Researcher: The target is a MoaD/ThiS family protein from Bacillota: MQVKIKVYPPPFIKADALDQDNFIEIDEGGTLRQIYQKLKIPLFLSPFIYSTVNYKKTNLDTSLKKGDIVSFISFMSGG

The starting antibody Fv is: VH: EVQLQESGPGLVKPSETLSLTCTVSGDSVTRNAWNWIRQPPGRALEWMGYIDSDGDTLYSLSLRSRITISRDTSKNQYSLRLSSVTAADTAMYYCALMTSRRLAFAYWGQGTTVTVSS VL: DIVLTQSPSSLSASVGDRVTITCRASESLTEILRRFNHWFQQKPGKAPKLLIYLTSKLDSGVPSRFSGSGSGTDFTLTISSLQPEDFATYYCQQGDDDSLTFGQGTKLEIK

The predicted pose of the binder on its target:
């Protein structure tokens, strides 16, 4: 069963997996890690990205539910 | 200035656990990936894994079943445990820091040699 | 996991020569991943030293004769005028989703 998640992506990615209203579908019980994968955000960058679910810092393996809001803030400064 | 120093036994018996510690000194950096990288004699560098500032880890696929990286923030240290070692695990072991400013291994320890032998 | 193949595996060159070392990824890279290619210099008995990060940026204190570039799956390190202190082994390193992979190295000898 698919659920819709609202996502505010990091500025450095091309968010092709989001619809025009910034929603993405994942399997029920899917995780923040799966959002990284669907948006094609390299997982090795996760130490340098502040990721929140419903405005709270959340670890990668926490399950998401319908209506959750995922946000990314990048602290990377490659130069 | 950040400095890294590896320590631990230089000789480990086959089938036992390799255990190393990296002591970090200098300026505090809150958003880093704290890595272990090894180099067998005469061979290429091999990334093993990291622990980040939140305590999350990422391990190379080839070592994932045998590796644990942990940290002790009170001592400003992080550690490597590699279980069930064989002669193939003989290498120079480096700690290295991947920083948000470069997104690359900008700081390295001097390395410590570990030999796996009976 | 990707494999990084460096070419050549070893070479000899004279002081003043222009040297180019290549690094090829075994699989296609997304536009984002291509940025995470880095070069290291390693002298015998020493830890690697970062030279080039994010494909083309010189690390602090690295001489301007070193430069890096990339296109598609191919990355290059160039030394525009080889100096005696450039005798070393050079490694490329590439980030790939959940792994950080090194090339096999290129040993540069000075004639």
């Amino acid at each position: 069963m698919q659920v819709k998640i609202k996502v505010y992506p990091p500025p450095f990615i091309k968010a092709d997996a989001l619809d025009q209203d910034n929603f993405i579908e994942i399997d029920e019980g899917g995780t923040l890690r799966q959002i990284y994968q669907k948006l094609k955000i390299p997982l090795f960058l996760s130490p340098f990205i502040y990721s929140t679910v419903n405005y709270k810092k959340t670890n990668l393996d926490t399950s998401l539910k319908k209506g959750d809001i995922v946000s990314f803030i990048s602290f990377m400064s490659g130069g | 200035e950040v400095q890294l120093q590896e320590s631990g036994p230089g000789l480990v018996k086959p089938s036992e656990t390799l255990s190393l510690t990296c002591t970090v000194s200098g300026d505090s950096v809150t958003r880093n990936a704290w890595n272990w990288i090894r180099q067998p004699p005469g061979r290429a560098l091999e990334w093993m894994g990291y622990i980040d500032s939140d305590g999350d880890t990422l391990y190379s696929l080839s070592l994932r079943s045998r590796i644990t990286i942990s940290r002790d923030t009170s001592k400003n240290q992080y550690s490597l445990r590699l279980s069930s070692v064989t002669a193939a695990d003989t290498a120079m072991y480096y700690c290295a820091l991947m920083t948000s400013r470069r997104l690359a291994f900008a700081y390295w320890g001097q390395g410590t040699t570990v030999t796996v032998s009976s | 996991d990707i494999v990084l193949t460096q070419s050549p595996s070893s070479l000899s060159a004279s002081v003043g020569d222009r040297v180019t070392i290549t690094c090829r990824a075994s699989e296609s890279l997304t536009e984002i991943l291509r940025r995470f290619n880095h070069w290291f210099q390693q002298k015998p008995g020493k830890a690697p030293k970062l030279l080039i990060y994010l494909t083309s940026k010189l690390d602090s204190g690295v001489p301007s004769r070193f430069s890096g570039s990339g296109s598609g799956t191919d990355f290059t390190l160039t030394i525009s005028s080889l100096q005696p202190e450039d005798f070393a082994t050079y490694y490329c390193q590439q980030g790939d989703d959940d792994s950080l992979t090194f090339g096999q190295g290129t040993k540069l000898e000075i004639k």

Where do they meet?

Modeller: Structures and outcomes here are predictions, and experiments might disagree. H: and L: mark the antibody's heavy and light chains, each numbered sequentially; unprefixed residues are the target's.

The site centres on a hydrophobic stretch from P42 to F48. Both chains surround F44, the heavy chain covers P47 and F48, and L:D97 makes backbone hydrogen bonds with L43 and F44. H:D54 forms a salt bridge with K57. Each step mutates the reference, the best design so far.

Researcher: What does H:S100->Y + L:G95->I do?

Modeller: It is predicted to be very harmful. In CDR-H3, tyrosine keeps serine's contact with F48 but loses its backbone hydrogen bond to S77. In CDR-L3, isoleucine presses against F44 and L45, while L:L33 and L:F36 lose F44, which suggests crowding.

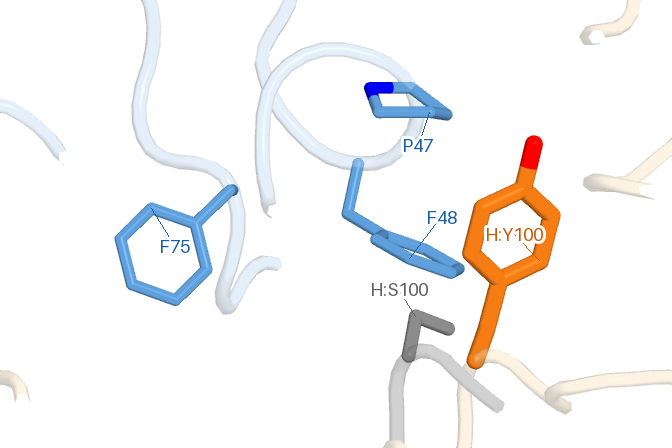
H:S100->Y near target P47, F48 and F75, with the old side chain gray, the new orange and the target blue. Throughout, dashed lines are the polar contacts of just the one model drawn; the discussion ignores those that don't recur across predictions.

Researcher: And H:R31->Y + H:L103->D + L:L54->I?

Modeller: This variant is expected to be a much weaker binder. It cannot be placed reliably, so its contacts are unknown. H:R31 originally rests on F75 and H:L103 on F48 and M76; putting a charge against that greasy pair may be costly.

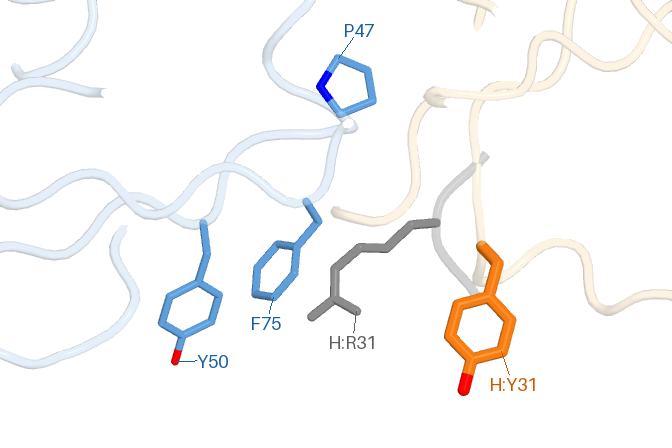
H:R31->Y overlaid on the reference pose, near target P47, Y50 and F75.

Researcher: What about L:D96->N alone?

Modeller: It is predicted to be harmless, with no gain, so the reference stays. Either residue only grazes F44, and the charge seems unimportant.

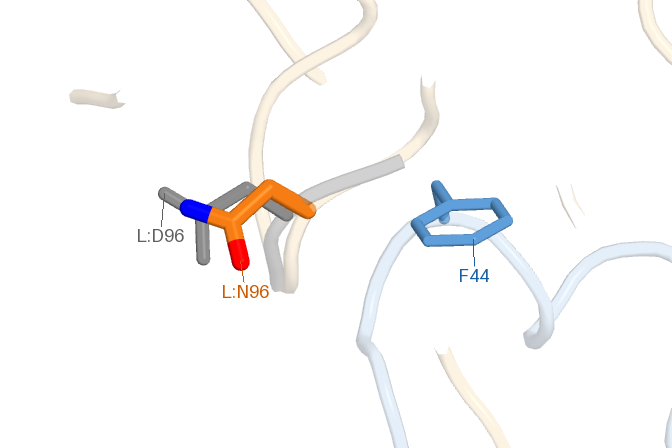
L:D96->N beside target F44.

Researcher: How does H:Y50->H + H:D52->S + L:L100->G fare?

Modeller: This too is predicted to be harmless, and is not kept. In CDR-H2, histidine still covers F44 and P47, serine still meets P47, and H:D56 gains a hydrogen bond to the L60 backbone. Glycine largely gives up F44, as do L:L33 and L:F36, so gains and losses may cancel.

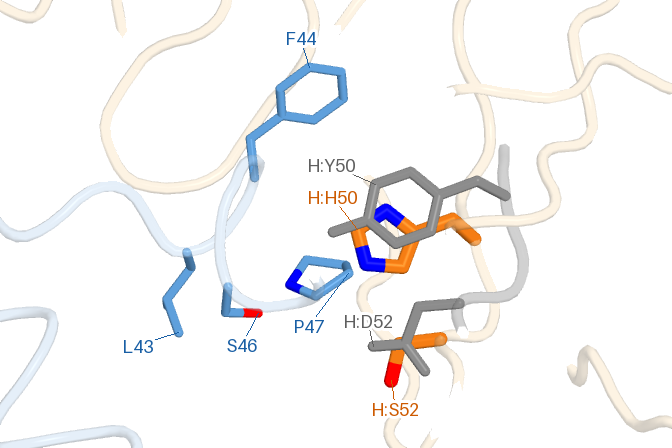
H:Y50->H + H:D52->S near target F44 and P47.

Researcher: And H:R31->D + H:S100->R + L:G95->I?

Modeller: The combination is predicted to be harmful. H:D31 loses F75, and H:R100 trades the S77 hydrogen bond for one to the F48 backbone. Isoleucine again meets F44 as L:L33 and L:F36 leave it.

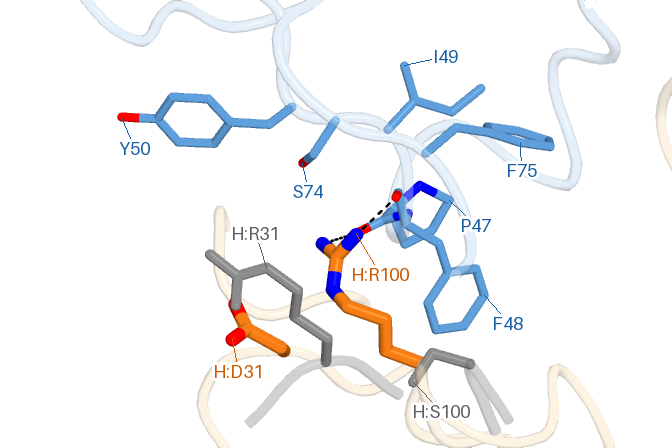
H:R31->D + H:S100->R near target P47, F48 and F75.

Researcher: What comes of H:D52->T + L:F36->T?

Modeller: The design is expected to be a weaker binder. H:T52 keeps P47, but in CDR-L1, L:T36 reaches only F44 where phenylalanine also covers L45. Losing the broad ring may matter, even though H:L103 picks up L45.

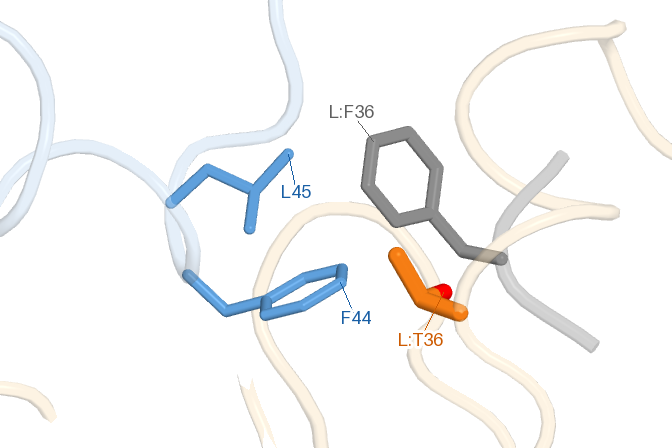
L:F36->T beside target F44 and L45.

Researcher: How about H:M98->F + L:G95->H + L:D96->A?

Modeller: That step is predicted to be very harmful. Phenylalanine adds L45 to methionine's F44 and F48 contacts, and histidine reaches P42, F44 and L45. However, H:A33 loses P47 and the H:D54 salt bridge to K57 breaks. Extra bulk in the centre may shift the partners.

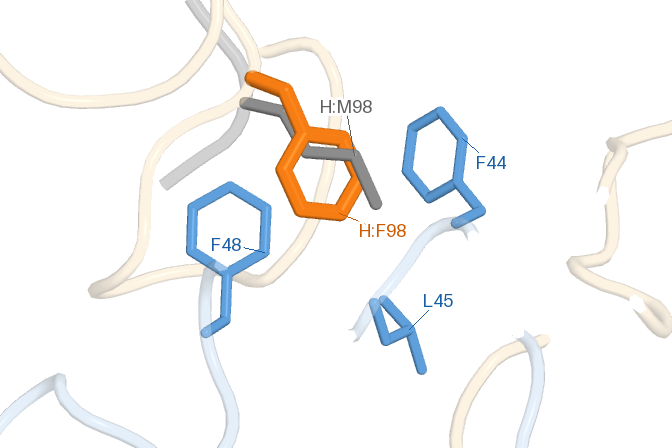
H:M98->F among target F44, L45 and F48.

Researcher: And H:L58->S + L:Y53->Q?

Modeller: A weaker binder is expected. Serine abandons leucine's hydrophobic contact with F44. That seems the likelier cause, since framework position L:53 has no steady target contact with either residue.

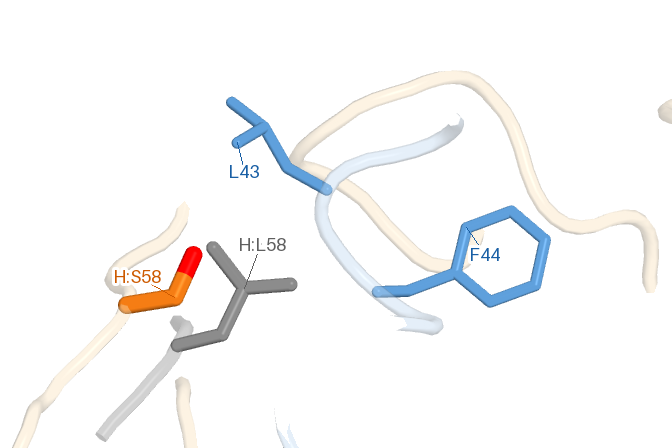
H:L58->S near target L43 and F44.

Researcher: What does L:K57->S + L:D96->W do?

Modeller: The pair is predicted to be harmful. Serine loses a faint touch on G79, and tryptophan, like aspartate, only brushes F44. These contacts do not explain the decline.

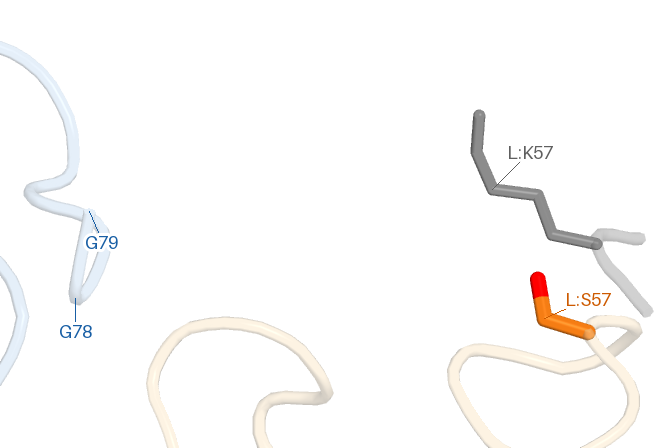
L:K57->S near target G78 and G79.

Researcher: And H:N32->V + H:D52->S?

Modeller: The pair is predicted to be helpful and enters the reference. Position H:32 stays marginal to the interface and serine keeps P47, while nearby H:D56 settles against L60 and hydrogen-bonds to its backbone. That bond appears in both steps with H:S52, so removing a neighbouring negative charge may free H:D56, though neither mutation is tested alone.

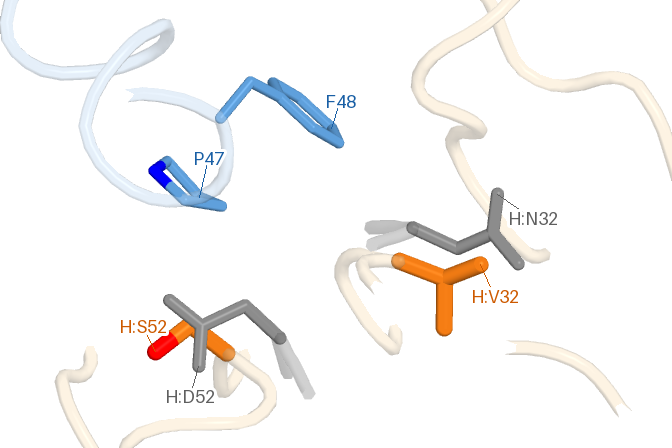
H:N32->V + H:D52->S near target P47 and F48.

Researcher: What about H:Y50->I + H:D56->E + L:D98->S?

Modeller: This is expected to be a weaker binder than the new reference. Isoleucine loses tyrosine's hydrogen bond to the L43 backbone and most of its contact with F44 and P47. Glutamate keeps the L60 hydrogen bond but no longer lies against that residue, and serine scarcely reaches L43. Any of these losses could contribute.

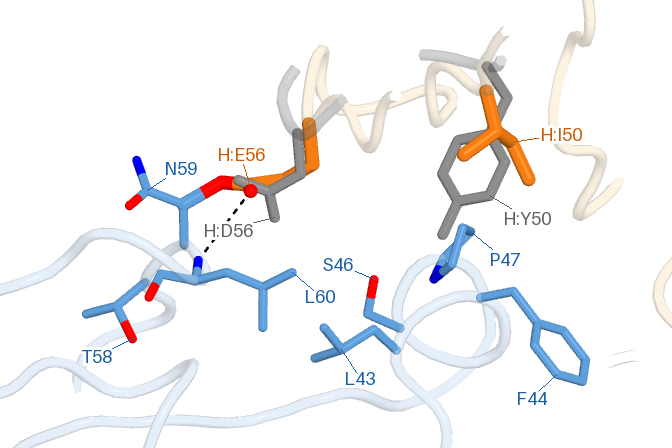
H:Y50->I + H:D56->E near target F44, P47, N59 and L60.

Researcher: And H:D56->Y + L:F36->L + L:S99->R?

Modeller: Together they are predicted to be harmful. Tyrosine still touches L60 but loses the backbone hydrogen bond and N59, a plausible cost. Leucine retains F44 and L45, and position L:99 stays peripheral. Elsewhere, H:A33 loses P47 and H:M98 loses F44.

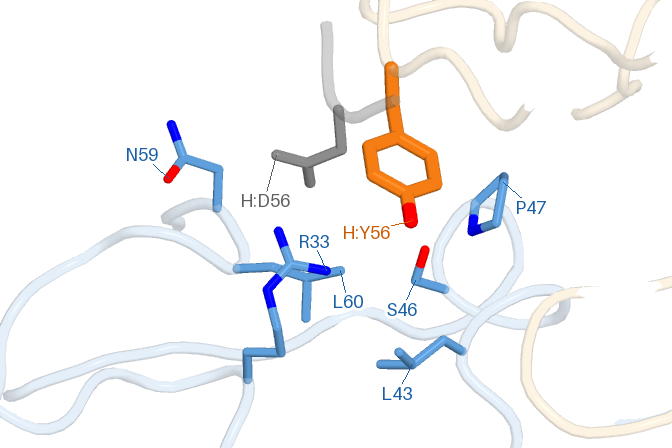
H:D56->Y near target R33, N59 and L60.

Researcher: How does H:L103->Y + L:F36->R + L:G95->A fare?

Modeller: It is expected to be a weaker binder. Tyrosine keeps F48 and exchanges M76 for L45 and F75, and alanine meets F44. Arginine gives up phenylalanine's close fit on F44 and L45, a patch that probably suits a charge poorly.

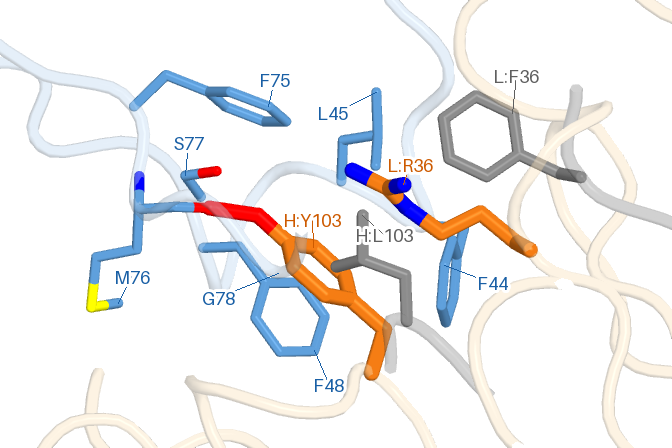
H:L103->Y + L:F36->R near target F44, L45, F48 and F75.

Researcher: What about L:D97->Y alone?

Modeller: The result is expected to be a stronger binder and becomes the reference. The backbone hydrogen bonds to L43 and F44 persist, while the ring adds contact with K40 and P42. Proline and lysine's hydrocarbon stem both suit an aromatic partner, which probably explains the gain. The H:T57 backbone also gains a hydrogen bond to R33.

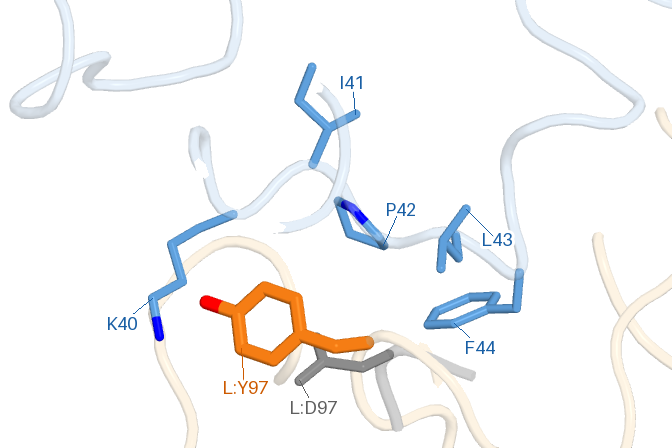
L:D97->Y beside target K40, P42, L43 and F44.

Researcher: And H:V32->Y + H:Y50->W + H:D56->E?

Modeller: This step is predicted to be harmful. Position H:32 remains marginal. Tryptophan covers F44 and P47 without the L43 hydrogen bond, and glutamate again loses close contact with L60. The larger side chains may fit CDR-H2 less well.

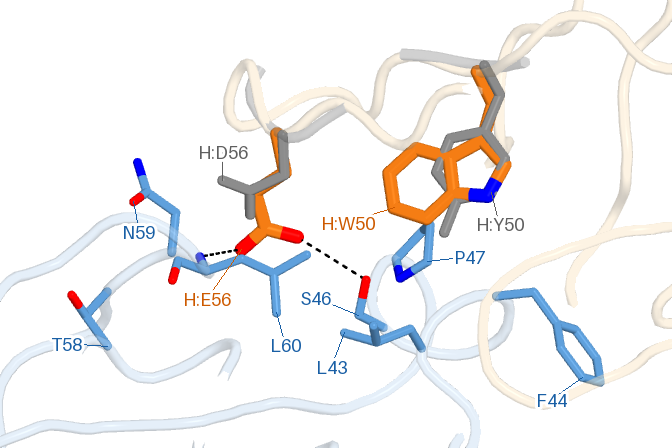
H:Y50->W + H:D56->E near target F44, P47, N59 and L60.

Researcher: What comes of H:V32->N + H:S100->E + L:Y97->D?

Modeller: A weaker binder is expected. Restoring L:D97 removes the ring's contacts with K40 and P42, probably undoing that gain. H:N32 still only skims the target, and H:E100 keeps F48.

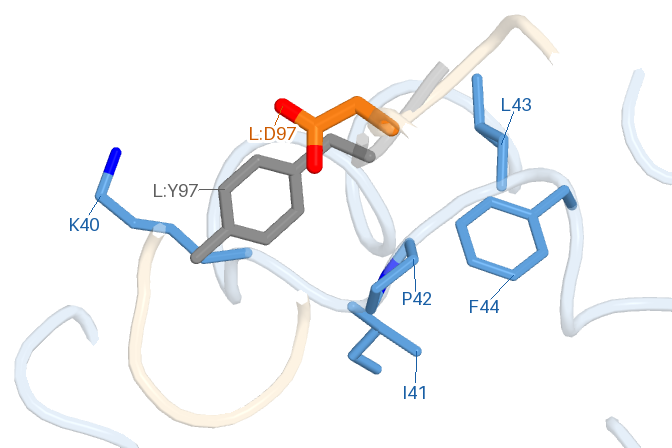
L:Y97->D beside target K40, P42, L43 and F44.

Researcher: And H:Y50->H + H:M98->L + L:T30->D?

Modeller: These are predicted to be helpful, and all are kept. L:D30 forms a salt bridge with K40, where threonine has no steady contact. Histidine holds F44 and P47 without the L43 hydrogen bond, and leucine keeps F48 but releases F44. H:D54 and H:D56 gain hydrogen bonds to N59. The new polar contacts may outweigh the losses, but no single mutation can take the credit.

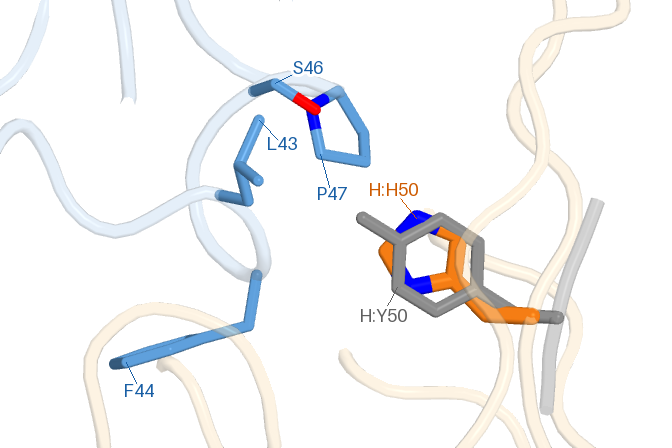
H:Y50->H near target L43, F44 and P47.

Researcher: Which design is best overall?

Modeller: The one carrying H:N32->V + H:Y50->H + H:D52->S + H:M98->L + L:T30->D + L:D97->Y. It is expected to be a much stronger binder than the start, with a confidently predicted interface: VH: EVQLQESGPGLVKPSETLSLTCTVSGDSVTRVAWNWIRQPPGRALEWMGHISSDGDTLYSLSLRSRITISRDTSKNQYSLRLSSVTAADTAMYYCALLTSRRLAFAYWGQGTTVTVSS VL: DIVLTQSPSSLSASVGDRVTITCRASESLDEILRRFNHWFQQKPGKAPKLLIYLTSKLDSGVPSRFSGSGSGTDFTLTISSLQPEDFATYYCQQGDYDSLTFGQGTKLEIK

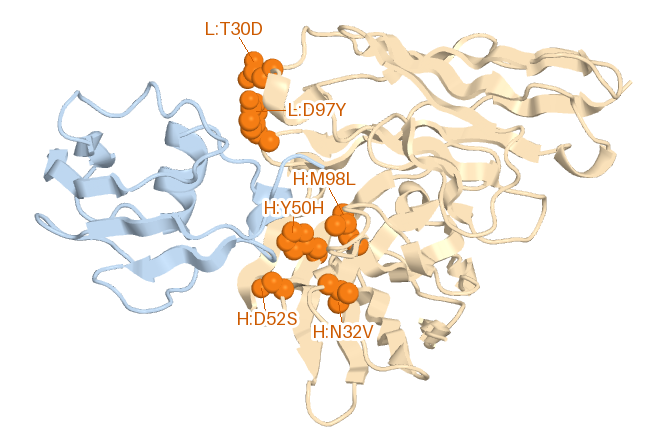
The final complex, with the target pale blue, the binder pale orange and side chains that differ from the start as orange spheres.

Researcher: What does this target want from a binder?

Modeller: The predictions favor a close hydrophobic fit in the centre: L:F36, L:L100 and H:L58 around F44, L:I32 and L:L33 on P42, and H:L98 and H:L103 on F48. Histidine or tyrosine at H:50 spans F44 and P47.

Around that core they favor tyrosine at L:97 against K40 and P42, the only gain isolated to one mutation. They also favor a small serine at H:52 and aspartates at L:30 for K40, H:54 for K57, and H:56 for N59 and L60.

They argue against enlarging L:G95, replacing L:F36 or H:D56, and making H:L58 or H:L103 polar, though each of these warnings comes from mutations made in combination.